User: The target is RNA polymerase subunit sigma-70 from a Flavobacteriales bacterium, and the binder is a 63-residue minibinder.

Target sequence: MKSEEIIWVEQIVSGGTDAEKAFQALSVKYGPRMYTQIFRIVQNEAIAKDVLQNVFIKIWKNLSSYKRESSLYTWMYRIAHNEALTMLASESKRKHLPIDNSIIQIIPGNQALDSLEGEQVYQLLREAIDSLPEKQAIVFELKYFENQKYGEIAQLTGTSEGALKASYHIAKQKITTFLKAKLNH

Starting binder: SKFELMREELFDYIESTKASFDEVYAKGKKVYRKYLGPGPINWGIFDPLMDDVAEKYMQVRWQ

Co-folded model of the target and the binder:
Amino acid sequence: MKSEEIIWVEQIVSGGTDAEKAFQALSVKYGPRMYTQIFRIVQNEAIAKDVLQNVFIKIWKNLSSYKRESSLYTWMYRIAHNEALTMLASESKRKHLPIDNSIIQIIPGNQALDSLEGEQVYQLLREAIDSLPEKQAIVFELKYFENQKYGEIAQLTGTSEGALKASYHIAKQKITTFLKAKLNH
Amino acid sequence: SKFELMREELFDYIESTKASFDEVYAKGKKVYRKYLGPGPINWGIFDPLMDDVAEKYMQVRWQ
Repeated sequence: MKSEEIIWVEQIVSGGTDAEKAFQALSVKYGPRMYTQIFRIVQNEAIAKDVLQNVFIKIWKNLSSYKRESSLYTWMYRIAHNEALTMLASESKRKHLPIDNSIIQIIPGNQALDSLEGEQVYQLLREAIDSLPEKQAIVFELKYFENQKYGEIAQLTGTSEGALKASYHIAKQKITTFLKAKLNH
Repeated sequence: SKFELMREELFDYIESTKASFDEVYAKGKKVYRKYLGPGPINWGIFDPLMDDVAEKYMQVRWQ
């Protein structure tokens, strides 16, 4: 984490007279990058702008919970990704999310899944993803929702392709187990 | 550098049109392929490019 980011985090967490100025500086630095990542998910400028506003509100409220176990950007990116998926799930245009039949086919013979509306499917999938460790959730979201190749994900996350393939495999197994348990058939 | 040429072309597009970010993002992929050829997008190059482009877009469109 860069020295200016450390200072901003400390100022925001302390809540002193510099907190709002530090937050504005953080927002200016990371806003464009987070916006493009949100836009890749929601594929709509107005929705992406609304999501970005919600993301910065959550960052402001929760920065004191940042444990510095990952980079500041990685921590904020996870918030942005979660908010984008939440917003997409709440919209009536579920068709913008690329739900691959491969998730549905992971639970063969489950006719209850076939009868669910798209919003219900996204909600169940959201709950399953929320149950995953952070690294597994990130790789699943990037692979499943953004259809990125492992080489591309490796460059984005700084993680080897082998580790990413293993994490994605584990994530799919856990999501399958969660969905089977939730549907109880 | 090719990166700078792509960035300048997209900045000019933003300043010379009323394109939405939807259109700017699509243009970004076309410009990327113009300079770096057909094939899968290298996100290690494209993401930093579009980060700069989004910053410019916000400055011009979002006040």

Reply: Every structure and every effect on binding described here is a computed prediction, with no measurement behind it.

User: What does D22E do, in the binder's second helix?

Reply: It is predicted to stabilize the complex, and this candidate becomes the current lead. Asp22 rests against the target's Phe39 and hydrogen-bonds to the backbone of Glu45, despite their like charges. Glu22 keeps both contacts and also packs against the target's Asn44 and Glu45, probably because it reaches one carbon further.

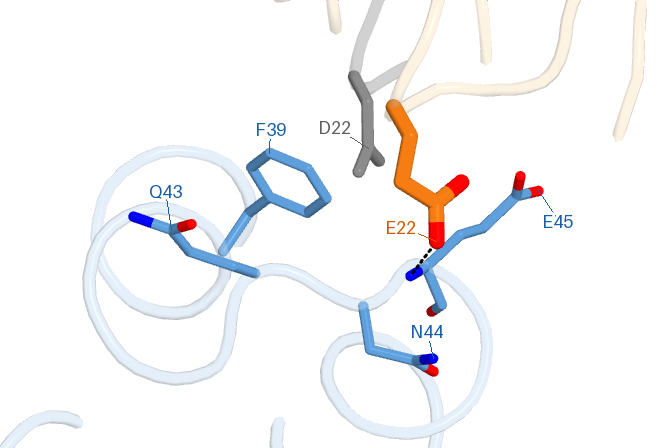
D22E near target Phe39, Asn44 and Glu45, with the old side chain in gray, the new one in orange and target residues in blue. Each close-up shows one of several predicted models, with close polar atoms joined by dashes; the description keeps to bonds found in a majority of the models.

User: What about Y25N in the second helix, with M50I in the third?

Reply: The pair is predicted to destabilize the complex severely. In the current lead, Tyr25 lies against the target's Phe39 and Arg40, while Met50 only grazes its Thr36. The candidate has no reliable binding mode. Losing the large ring is a plausible cause, but the two edits cannot be separated here.

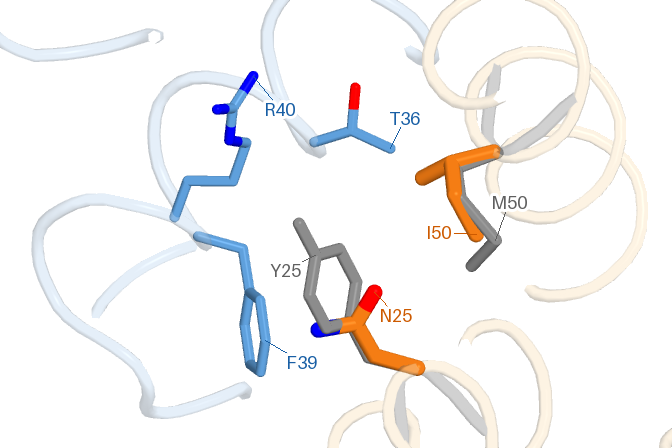
Y25N and M50I overlaid on the earlier pose, near target Thr36, Phe39 and Arg40.

User: And E22H?

Reply: A large destabilization is predicted. His22 still touches the target's Phe39 but loses the packing on Asn44 and Glu45 and the backbone hydrogen bond. The binder's Asp51 also loses its hydrogen bond to target Thr36. Removing the charge next to Glu45 might seem attractive, but the ring apparently cannot reproduce glutamate's fit.

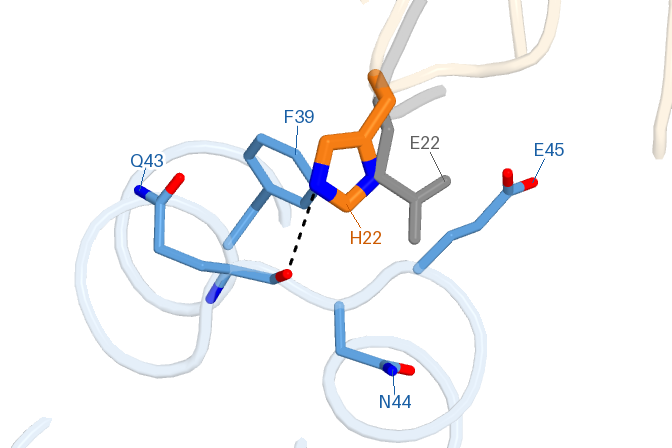
E22H beside target Phe39, Asn44 and Glu45.

User: How does Y25M fare?

Reply: On its own, it is predicted to destabilize the complex greatly, leaving no trustworthy pose. Methionine is hydrophobic but flexible, and it lacks the broad face that Tyr25 presents to the target's Phe39 and Arg40. That suggests the ring matters.

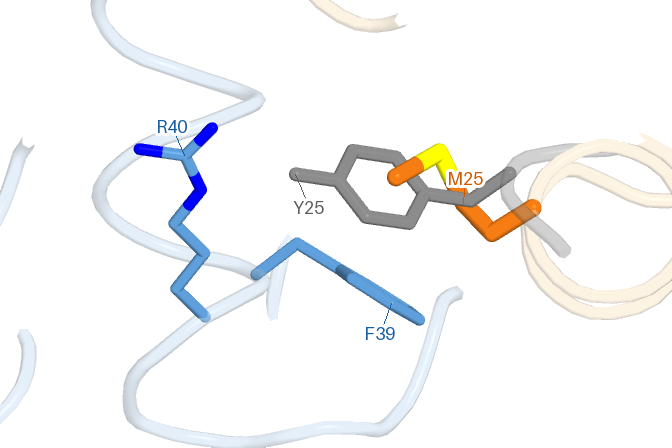
Y25M beside target Phe39 and Arg40.

User: What about Y25L at the same spot?

Reply: Leucine, too, is predicted to destabilize the complex sharply. The binder cannot be placed with confidence. With both nonpolar replacements faring badly, I infer that the target's Phe39 and Arg40 suit tyrosine's flat aromatic shape more than greasy bulk in general.

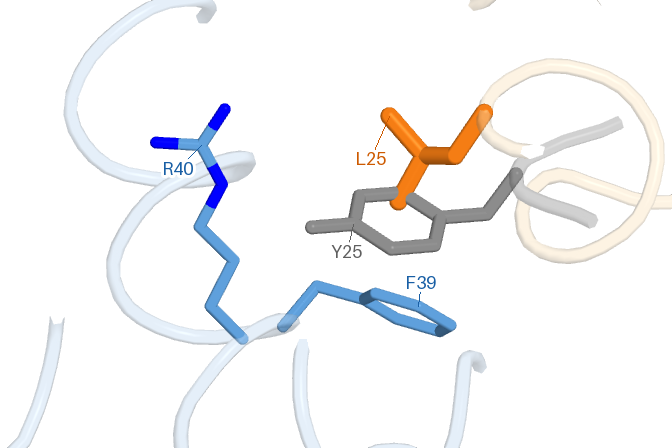
Y25L next to target Phe39 and Arg40.

User: What happens with S20V and E22D together?

Reply: The prediction is a heavily destabilized complex, with no dependable pose. Ser20 sits in a binder loop and just brushes the target's Glu45, while E22D undoes the extra reach of Glu22. The starting design docks with Asp22, so suspicion falls on the valine, although serine's faint contact does not explain why.

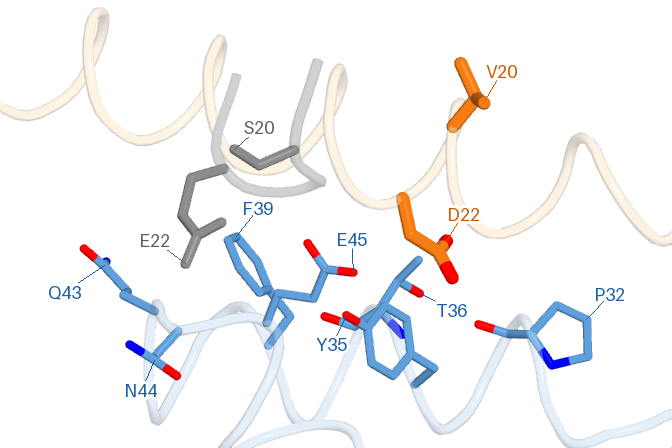
S20V and E22D overlaid on the earlier pose, near target Phe39, Asn44 and Glu45.

User: And E22L with D47E, in the third helix?

Reply: Together they are predicted to destabilize the complex badly, and its arrangement becomes uncertain. Leucine's side chain cannot make Glu22's hydrogen bond to the target's Glu45 backbone. Asp47 forms a salt bridge with target Arg40, and glutamate keeps that charge at a longer reach. Either edit could be responsible.

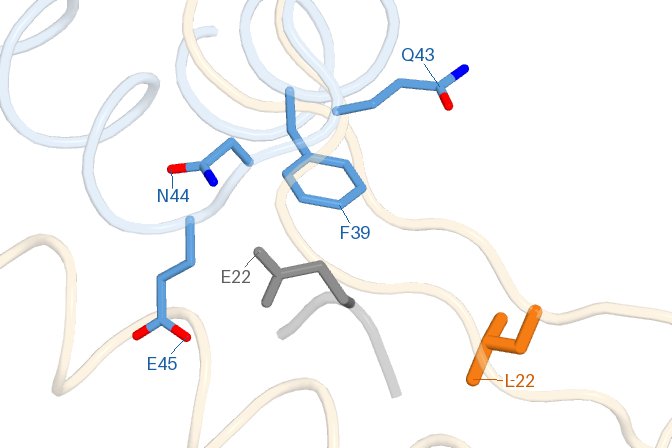
E22L overlaid on the earlier pose, beside target Phe39, Asn44 and Glu45.

User: Suppose D47E is paired with A54I instead.

Reply: That combination is also predicted to cause a large destabilization. No clear docking emerges. Ala54, in the third helix, sits against the target's Pro32, where a branched isoleucine may not fit. But this candidate again lengthens the acid that pairs with target Arg40, so crowding is only one possibility.

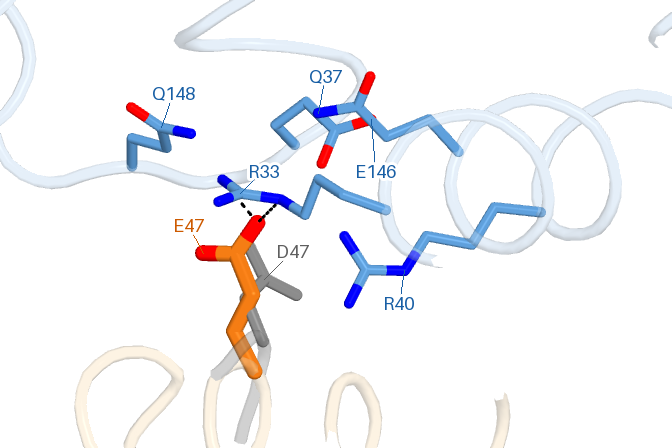
D47E near target Arg33, Arg40 and Glu146.

User: What does F21M do?

Reply: This single edit is predicted to destabilize the complex strongly. Phe21, in the second helix, nestles against the target's Tyr35, Phe39 and Glu45, and also makes a backbone hydrogen bond to Glu45. With methionine there is no credible pose. A rigid ring probably fills the space by those two target aromatics better than a slender chain.

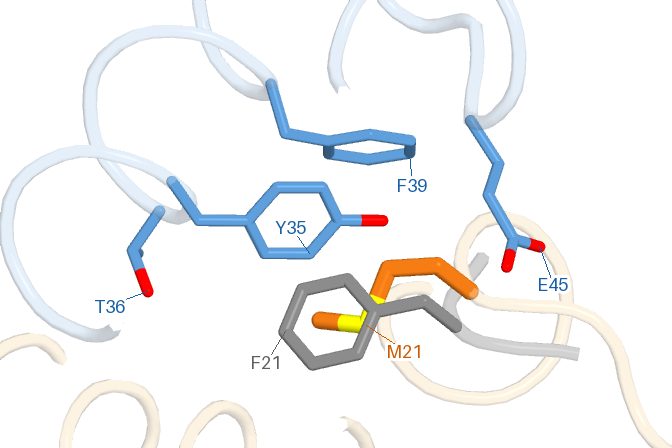
F21M among target Tyr35, Phe39 and Glu45.

User: How about D51G and W62A, both in the third helix?

Reply: They are predicted to destabilize the complex drastically, and the binder finds no settled position. In the current lead, Asp51 packs and forms a salt bridge with target Arg33 and hydrogen-bonds to Thr36. Trp62 covers the target's Tyr35, Lys49 and Leu52. Both side chains are stripped away, and glycine can loosen a helix, so the blame cannot be divided.

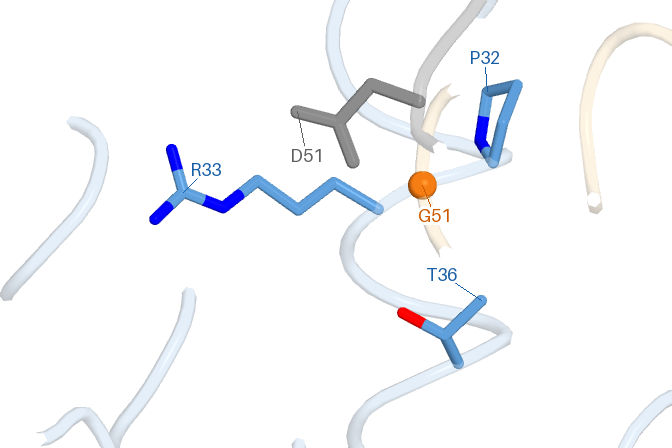
D51G near target Pro32, Arg33 and Thr36.

User: And M50T with A54K?

Reply: The complex is predicted to be far less stable, without a reliable pose. Met50 has only marginal contact with target Thr36, whereas Ala54 lies directly against Pro32. A long, charged lysine may suit that spot poorly, and threonine is less comfortable in a helix than methionine. Neither edit is tested alone.

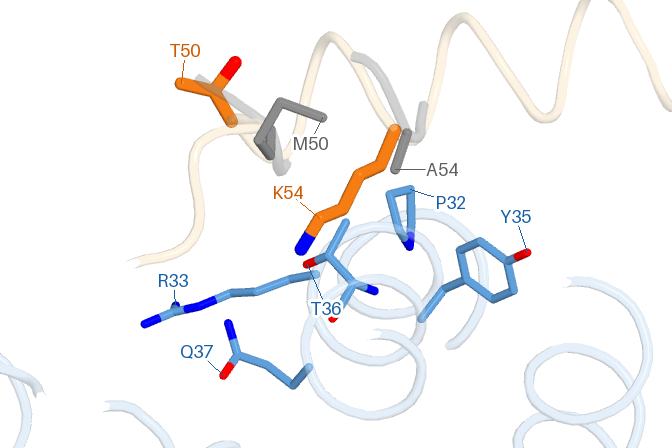
M50T and A54K overlaid on the earlier pose, near target Pro32, Arg33 and Thr36.

User: What is the effect of Y57H?

Reply: It is predicted to destabilize the complex, though less severely than those double edits. Tyr57, in the third helix, packs against the target's Glu45 and hydrogen-bonds to it. His57 hardly reaches that residue. Histidine can donate a hydrogen bond too, but it seems too short to do so here.

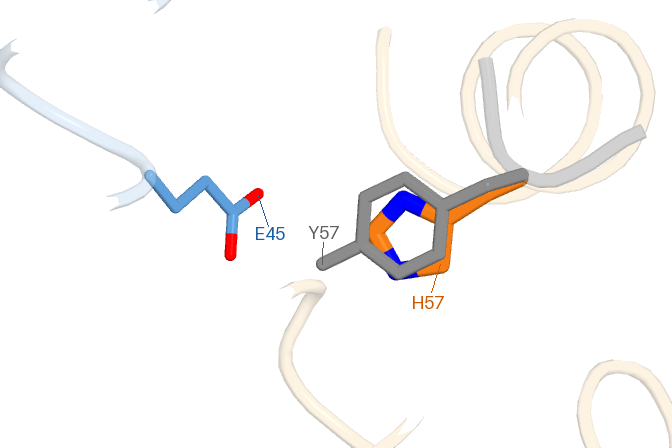
Y57H beside target Glu45.

User: What about F21I together with E55M?

Reply: This pair is predicted to destabilize the complex by a wide margin, and no pose is convincing. Isoleucine removes the ring that meets the target's Tyr35 and Phe39, while methionine replaces a third-helix glutamate resting on its Pro32. The F21M result makes position 21 a likely contributor, but E55M may matter as well.

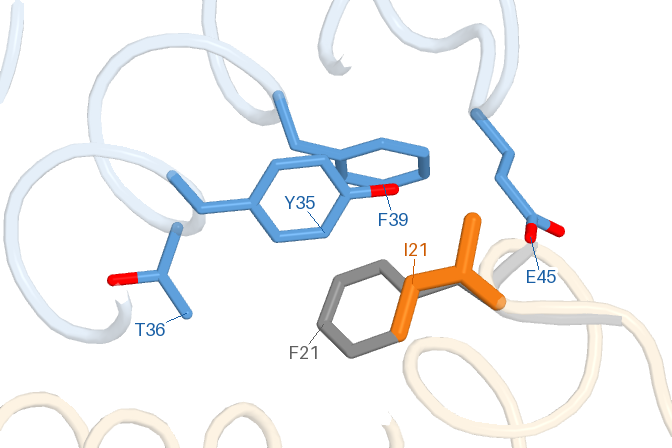
F21I overlaid on the earlier pose, among target Tyr35, Phe39 and Glu45.

User: And F21L alone?

Reply: Major destabilization is predicted here as well, with the binder's placement unresolved. Leucine keeps the hydrophobic character of Phe21 but is smaller and not flat. Taken with the methionine result, this suggests that the patch formed by the target's Tyr35, Phe39 and Glu45 prefers an aromatic ring.

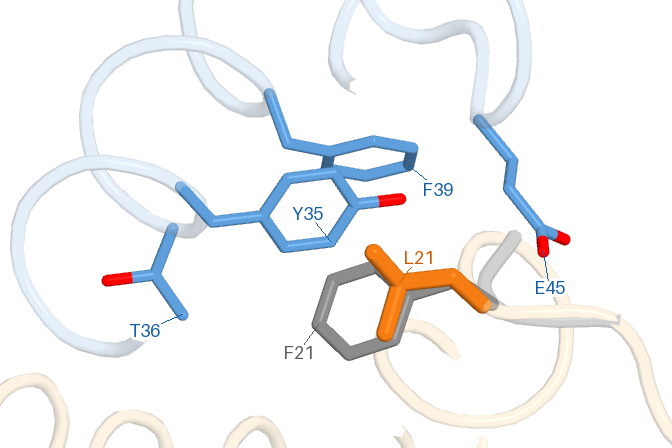
F21L overlaid on the earlier pose, among target Tyr35, Phe39 and Glu45.

User: What do D47T and D51N do together?

Reply: They are predicted to stabilize the complex substantially, making this candidate the current lead. The binder shifts on the target. Thr47 gives up aspartate's salt bridge with target Arg40 and hydrogen-bonds to the backbone of Phe145. Asn51 loses the salt bridge with target Arg33 but keeps the packing there and the hydrogen bond to Thr36.

Elsewhere, the binder's Trp43 now packs against target Tyr144 and Phe145, and its Lys29 forms a salt bridge with target Glu119. The neutral side chains may let the binder settle against this additional surface, although neither edit can take the credit alone.

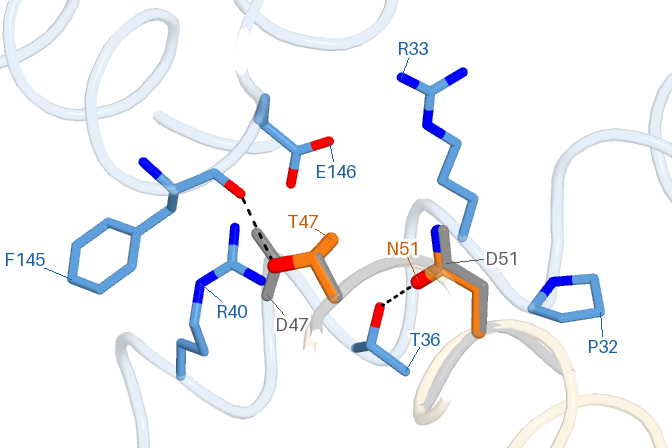
D47T and D51N, with the old binder overlaid on the new pose, near target Arg33, Thr36, Arg40 and Phe145.

User: How does E22A fare on this background?

Reply: It is predicted to destabilize the complex markedly. Ala22 keeps only the contact with target Phe39, losing the Glu45 backbone hydrogen bond and the packing on Asn44 and Glu45. The binder's Lys29 and Asn51 also lose their links to target Glu119 and Thr36. As with histidine, the loss of glutamate's local grip seems to unsettle distant contacts.

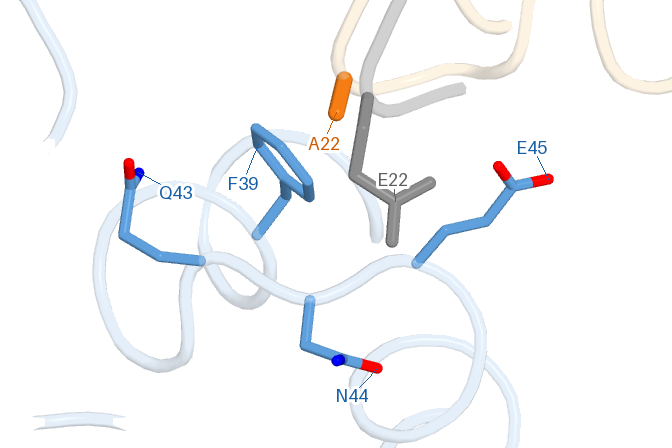
E22A beside target Phe39, Asn44 and Glu45.

User: And N51T?

Reply: It is predicted to leave the complex about as stable as before, so the current lead keeps Asn51. Thr51 drops the hydrogen bond to target Thr36 but packs against Pro32 as well as Arg33. The binder's Lys29 also loses its salt bridge. Either the added packing compensates, or those two polar contacts contribute little.

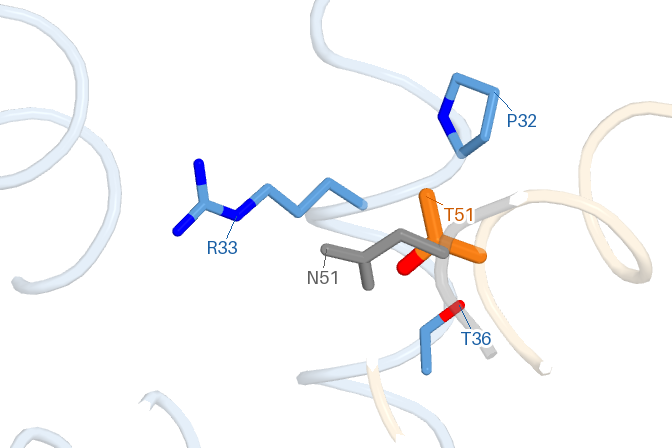
N51T near target Pro32, Arg33 and Thr36.

User: What about R33N and M58E in the binder?

Reply: The two are predicted to destabilize the complex profoundly, with no well-defined pose. The binder's Arg33, in the second helix, hydrogen-bonds to the backbone of target Glu117, which asparagine may be too short to reach. Met58, in the third helix, lies on the target's Gly31 and Pro32, a nonpolar surface that offers glutamate no countercharge. Both explanations remain open.

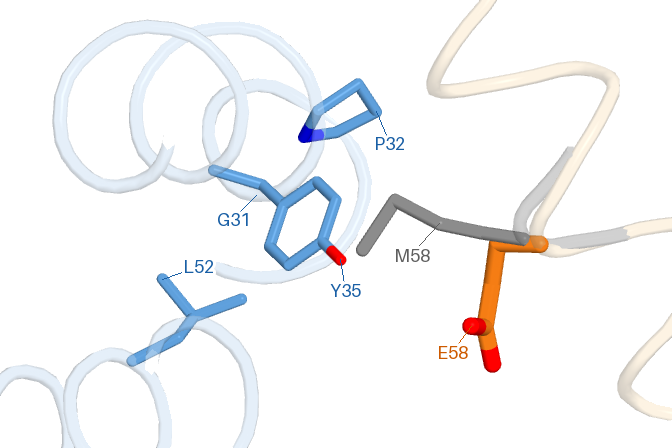
M58E overlaid on the earlier pose, near target Gly31, Pro32 and Tyr35.

User: Which design comes out best, and what does this target want from a binder?

Reply: The best carries D22E, D47T and D51N. It has a confidently modelled interface and is predicted to form a far more stable complex than the starting design.

Final binder: SKFELMREELFDYIESTKASFEEVYAKGKKVYRKYLGPGPINWGIFTPLMNDVAEKYMQVRWQ

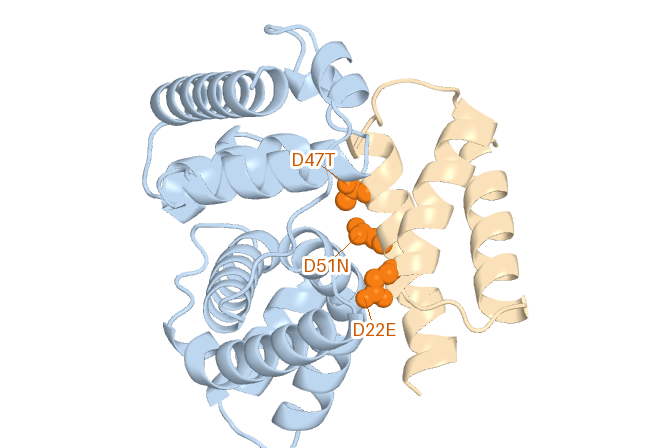
The final complex, with the target in pale blue, the binder in pale orange and side chains that differ from the start as orange spheres.

The predictions favor aromatic rings at binder positions 21 and 25, around the target's Tyr35 and Phe39. They favor glutamate at 22, which reaches Asn44 and bonds to the Glu45 backbone, and tyrosine at 57, long enough to hydrogen-bond to Glu45. At 47 and 51, a neutral polar pair does better than two aspartates, in a pose that puts the binder's Trp43 against target Tyr144 and Phe145. Position 51 accepts asparagine or threonine.

The binder's Ala54, Glu55 and Met58 cover target Pro32, its Trp62 lies against Tyr35, Lys49 and Leu52, and its Arg33 reaches the Glu117 backbone. Keeping these is sensible, though they are only changed alongside other edits.

The predictions argue against aliphatic substitutes at 21 and 25, histidine or alanine at 22, and histidine at 57. More tentatively, they disfavor valine at 20, bulk at 54 and an acid at 58.